# Fitting a minibinder to a fungal HD/PDEase domain

How does a small protein cover an oily surface and still satisfy the polar groups around its edge? That was the chemical problem posed by our target, an HD/PDEase domain-containing protein from Chaetothyriales. Its site offered leucines, valines and a phenylalanine, bordered by charged side chains and exposed loop backbone.

The target sequence: MSASLPLTIVHHSLRVYLLANWLAEREKSEWAGSDLLFVACVCHDIGASQAHNGPQRFEVEGADAAANLLRRHSRSEAEAHEVWTAIALHTSPGIAERITPLARLVRLGVLIDFRPAIKAQLEAGTYAETIEAKLPRLEIEKVLGDAVVQQAVQNPAKAPAASWPNNLYRSHLENPDWTGVNRAF

The starting minibinder, 69 residues long: MKSLRQDVIEEFAKLFSDDFPGILTNILKFFRGRSEITEEEIKNFLKKNGDDGENEGLIVILIIIVKPF

The binder's first helix made the initial interface. Its L4, V8, I9, F12, L15 and F16 supplied nonpolar surface, while R5, D7 and E11 made polar links. Every structure and every change in binding that follows came from computation, with nothing measured. A script chose the substitutions, and each mutant was compared with its parent, the best design up to that point.

## 1. L4M, F12Y and I61A

Relative to the parent, the mutant carrying L4M, F12Y and I61A was predicted to bind worse. Binder L4 had rested against target D35, V39 and H73, and binder F12 among target L5, V10, V42 and I46. Binder I61 had no consistent contact. A hydroxyl among those oily residues may have been costly, but the mutant could not be placed reliably, and we could not single out one substitution. The parent stayed.

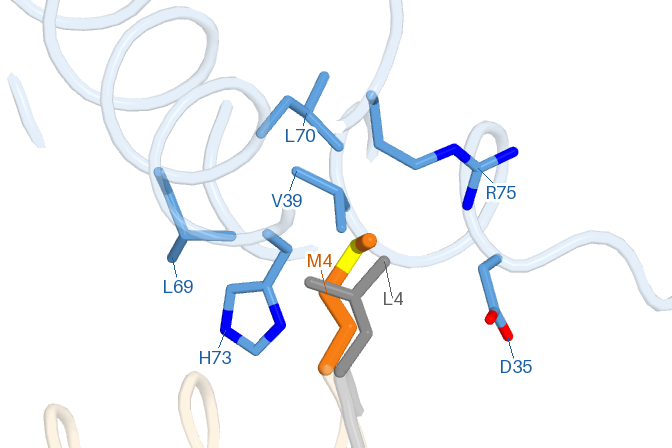
L4M near target D35, V39 and H73, with the old side chain in gray, the new one in orange and target residues in blue. Dashes in these pictures mark polar contacts in a single prediction; the text follows the consensus of the predictions, so the two can differ.

## 2. V60Y

V60Y yielded a binder predicted to grip the target about as firmly as the parent. On the binder's fourth helix, the valine had made no lasting contact. The tyrosine reached target K134, and neighboring binder I61 met target L18. These additions brought no clear benefit, so valine was retained.

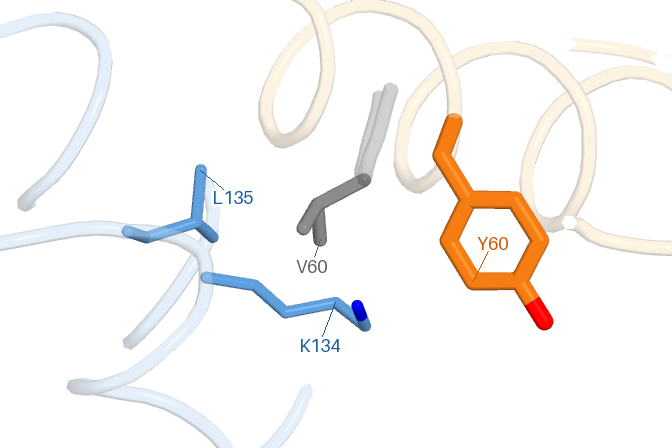
V60Y beside target K134 and L135.

## 3. L4H

With L4H, predicted affinity fell sharply. The binder's leucine had lain against target D35, V39 and H73, whereas the histidine mutant had no dependable position on the target. Since this was a lone substitution, we can infer that a polar ring was a poor replacement for leucine's branched hydrocarbon here. Leucine remained.

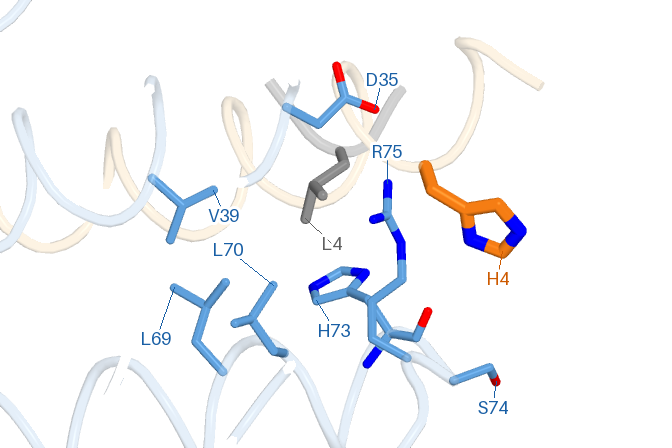
L4H with target D35, V39, L70 and H73.

## 4. F16M, S17L and D18T

For F16M, S17L and D18T together, the computed verdict was unfavorable. Binder F16 had covered target L7 and V10. In the following binder loop, S17 only grazed target S4, and D18 made no regular contact. The mutant's placement was uncertain, so a lost aromatic ring and an altered loop were both possible causes. None of the three was kept.

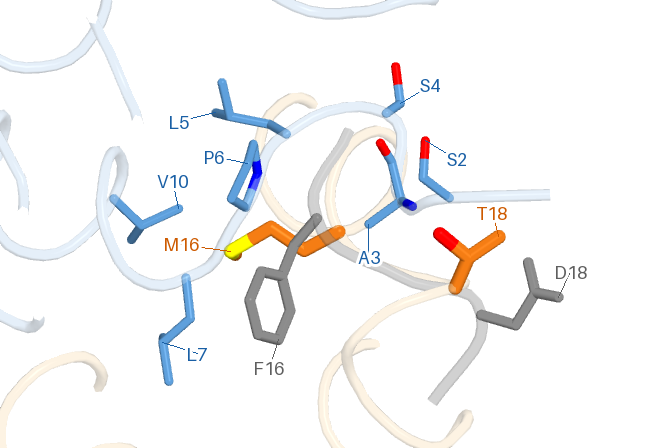
F16M and D18T near the target stretch from S2 to V10.

## 5. L4V, R5Q and V60T

Applied to this binder, L4V, R5Q and V60T were predicted to be highly detrimental. Binder R5 had formed a salt bridge with target D35, hydrogen-bonded to target Y17 and the backbone of G33 and S34, and leaned on target F38. Glutamine lacks its charge and reach, and valine shortened the binder's L4 as well. Binder V60 had been essentially free of the target. No trustworthy complex emerged to separate these effects, and the parent stood.

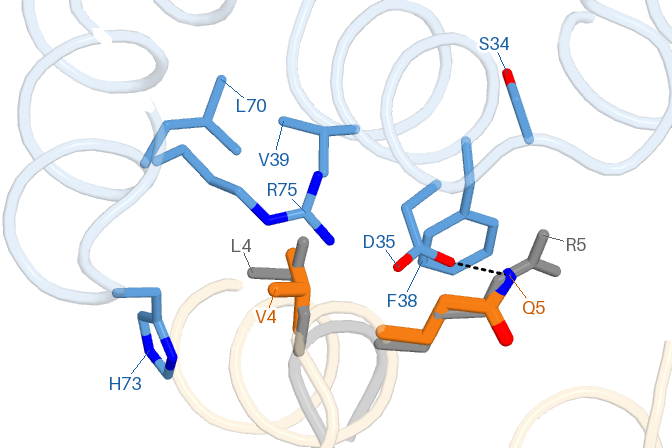
R5Q and L4V near target S34, D35, F38 and V39.

## 6. I9L, D19N and K43A

On this prediction, I9L, D19N and K43A would make binding much stronger. Binder position 9 touched target F38 both before and after, while positions 19 and 43 had no steady contact in either form. Elsewhere, binder V8 gained target V39, binder F16 gained target L5, and binder F20 gained target V10. The nonpolar face seemed to have settled more fully, although no one substitution could take the credit. This mutant became the parent.

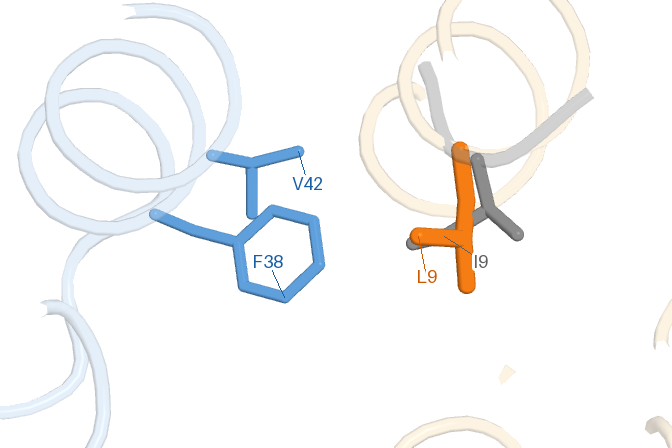
I9L next to target F38 and V42.

## 7. R5S, L15Q and S17P

Compared with that parent, the mutant with R5S, L15Q and S17P was expected to bind far worse. Serine could hardly span the binder arginine's network around target D35. Glutamine put an amide where binder L15 had met target I46 and H52, and proline constrained the binder loop near target S4. Any of these might have mattered, and the model found no convincing arrangement. All were discarded.

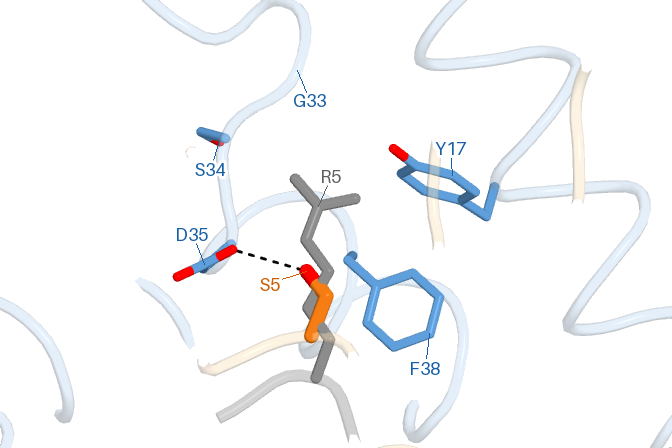
R5S with target Y17, G33, S34, D35 and F38.

## 8. F16Y

F16Y yielded a binder predicted to hold the target much less firmly. The binder's phenylalanine had touched target L5, P6 and V10, and the tyrosine kept only V10. Binder E39 gained a salt bridge to target K134, while binder L62 and I65 met target L14 and L18, respectively. In this parent, the ring apparently sat less well in the shifted complex, and the substitution was dropped.

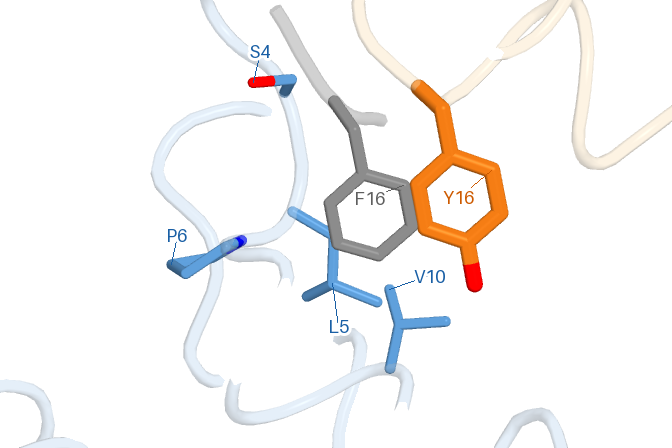
F16Y near target L5, P6 and V10.

## 9. D7V

With D7V, predicted affinity improved. The binder's aspartate had touched and hydrogen-bonded to target H73. Valine kept the contact without the hydrogen bond, and the salt bridge from binder E11 to target R72 also disappeared. Why might fewer polar links help? A carboxylate is costly to strip of water, so a small nonpolar group may have covered the histidine more cheaply. D7V was carried forward.

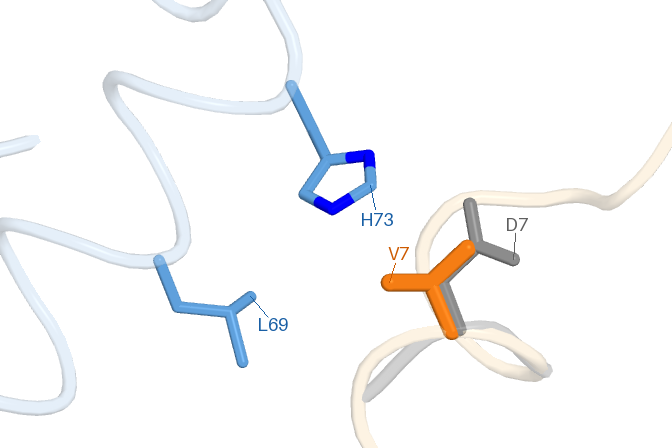
D7V beside target L69 and H73.

## 10. F20V

Looking at F20V, the computed verdict was strongly unfavorable. From the binder's second helix, F20 had reached target L7 and V10, and valine held neither. Binder V8 gained target F38 and V42, and the salt bridge from binder E11 to target R72 returned, but these evidently did not compensate. The larger side chain probably helped shield this oily patch, and it stayed.

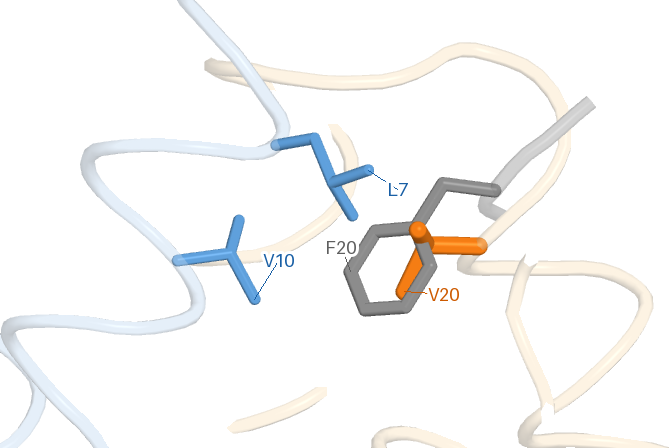
F20V with target L7 and V10.

## 11. R5M

R5M was predicted to be very damaging to binding. Methionine preserved the contact with target F38 but lost the salt bridge to target D35 and the hydrogen bonds to target Y17, G33 and S34. Nearby nonpolar contacts also rearranged. This lone substitution suggested that a long hydrocarbon stem was insufficient without arginine's charged, hydrogen-bonding tip. The parent was unchanged.

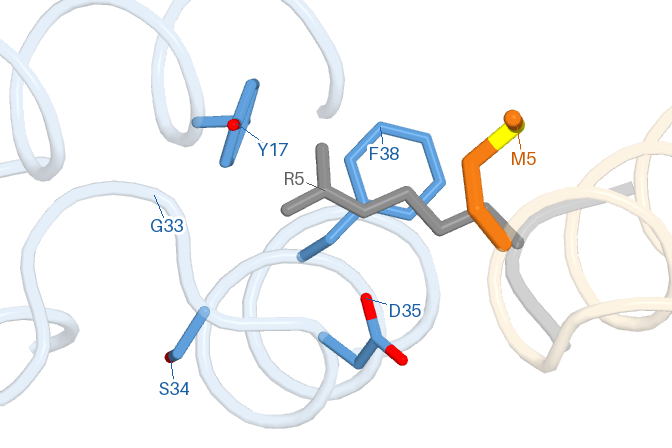
R5M among target Y17, G33, S34, D35 and F38.

## 12. L15Q

By this prediction, L15Q would make binding much weaker. Binder L15 had nestled against target I46 and H52 while its backbone hydrogen-bonded to that of target L5. Glutamine still bonded to the L5 backbone, but lay against target S4 and L5, leaving I46 and H52. New salt bridges to target R72 and K134 did not rescue it. The likely cost was the lost nonpolar fit, and leucine was kept.

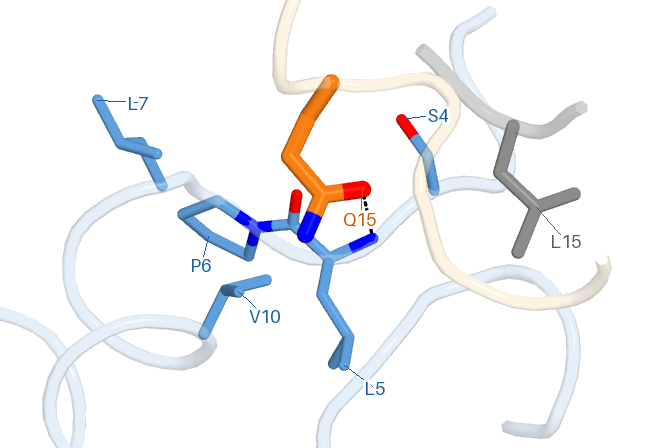
L15Q near target S4, L5 and P6, with the old binder laid onto the new pose.

## 13. F16Y

Relative to the parent, which now carried D7V, F16Y was predicted to bind better. The binder's ring exchanged target L5, P6 and V10 for L7 and V10. Binder V7 gained target L69, and binder V8 gained target F38 and V42, although binder F20 lost target V10.

The same substitution had fared badly in mutant 8, whose parent differed only at position 7. Perhaps valine let the helix sit in a way that accommodated tyrosine, but the contacts did not fully explain the reversal. This time F16Y was adopted.

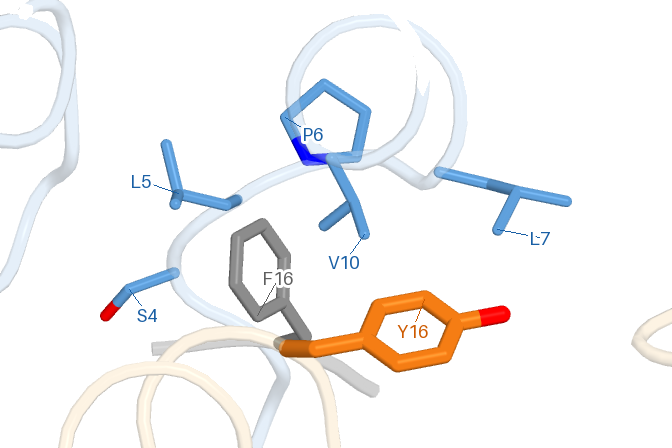
F16Y near target L5, P6, L7 and V10.

## 14. L62V

L62V gave a binder expected to grip the target far less firmly. On the binder's fourth helix, L62 had only brushed target L14, and valine lost even that. Binder V7, F12 and L58 also lost target L69, L14 and V10, respectively. So small a direct contact hardly explained the drop, and the leucine may have been supporting the binder's own helices. It was retained.

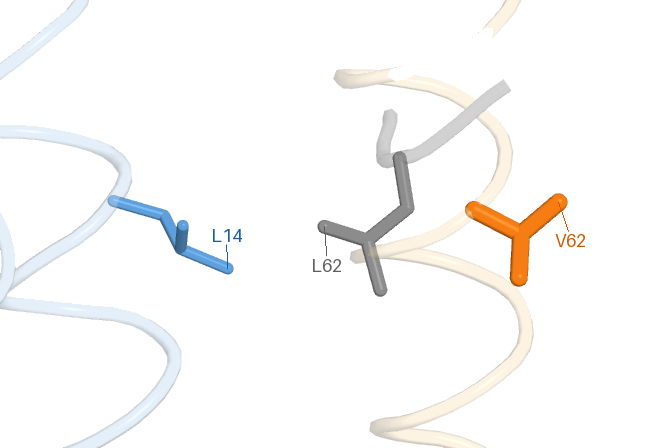
L62V beside target L14.

## 15. E36G, L58Q and L62V

With E36G, L58Q and L62V, predicted affinity worsened greatly, and the mutant had no reliable binding position. Binder E36 had been in a loop with no persistent target contact, binder L58 had touched target V10, and binder L62 had skimmed target L14. Because L62V alone had already done badly, we could not tell what the other two contributed. The parent remained.

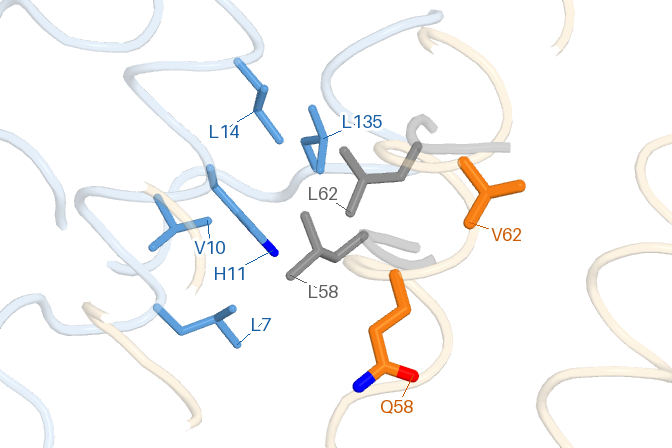
L58Q and L62V near target V10, H11 and L14, with the mutant laid onto the earlier design's pose.

## 16. V66L

For V66L, the computed verdict was strongly unfavorable. Neither side chain at this fourth-helix position held a contact with the target, yet binder V7 lost target L69 and binder I61 lost target L18. The extra bulk may have disturbed the binder's own packing, though the contacts left the cause open. Valine stayed.

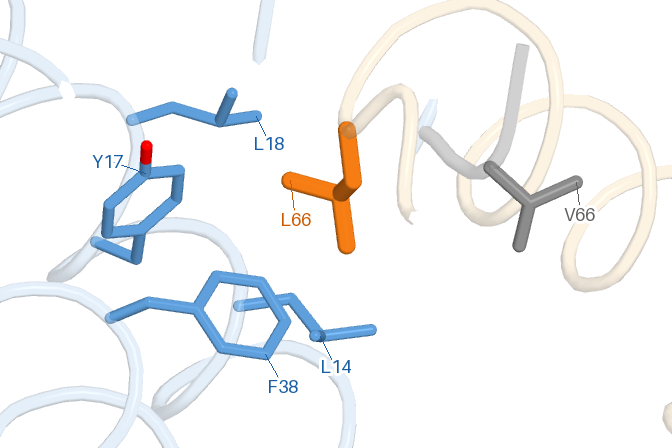
V66L with target L14, Y17, L18 and F38, with the old binder laid onto the new pose.

## What the target asked of a binder

The best design was mutant 13, carrying D7V, I9L, F16Y, D19N and K43A. It was predicted to bind far better than the starting design, with a confidently modelled interface.

Its sequence: MKSLRQVVLEEFAKLYSDNFPGILTNILKFFRGRSEITEEEIANFLKKNGDDGENEGLIVILIIIVKPF

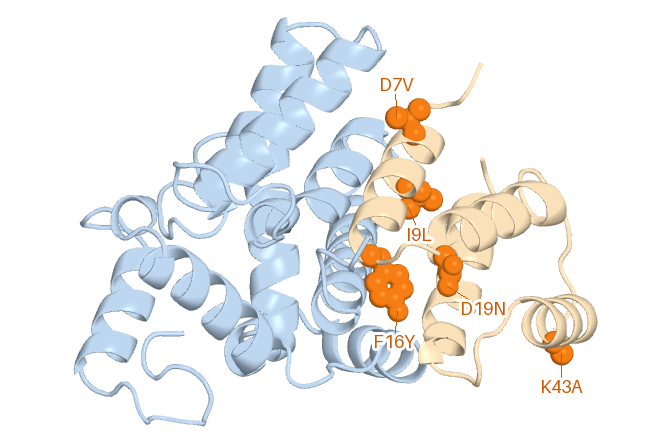
The final complex, with the target in pale blue, the binder in pale orange and side chains that differ from the start as orange spheres.

The predictions favored a largely nonpolar first helix with one charged anchor, binder R5, facing target D35, Y17 and the G33–S34 backbone. They favored leucine at binder position 4, near target V39 and L70, and at 15, against target I46 and H52. Valine suited binder position 7 beside target L69 and H73, and tyrosine suited position 16 over target L7 and V10, but only once that valine was present. Binder V8, L9 and F12 covered the oily center around target F38 and V42, although none was tested alone.

Behind that helix, binder L58, V60, I61 and I65 extended the nonpolar surface. The predictions also favored keeping binder F20, L62 and V66, despite their having little or no final contact with the target. They argued against removing the arginine's charged tip, making either anchoring leucine polar, resizing those supporting side chains, or counting on extra salt bridges to replace a good nonpolar fit.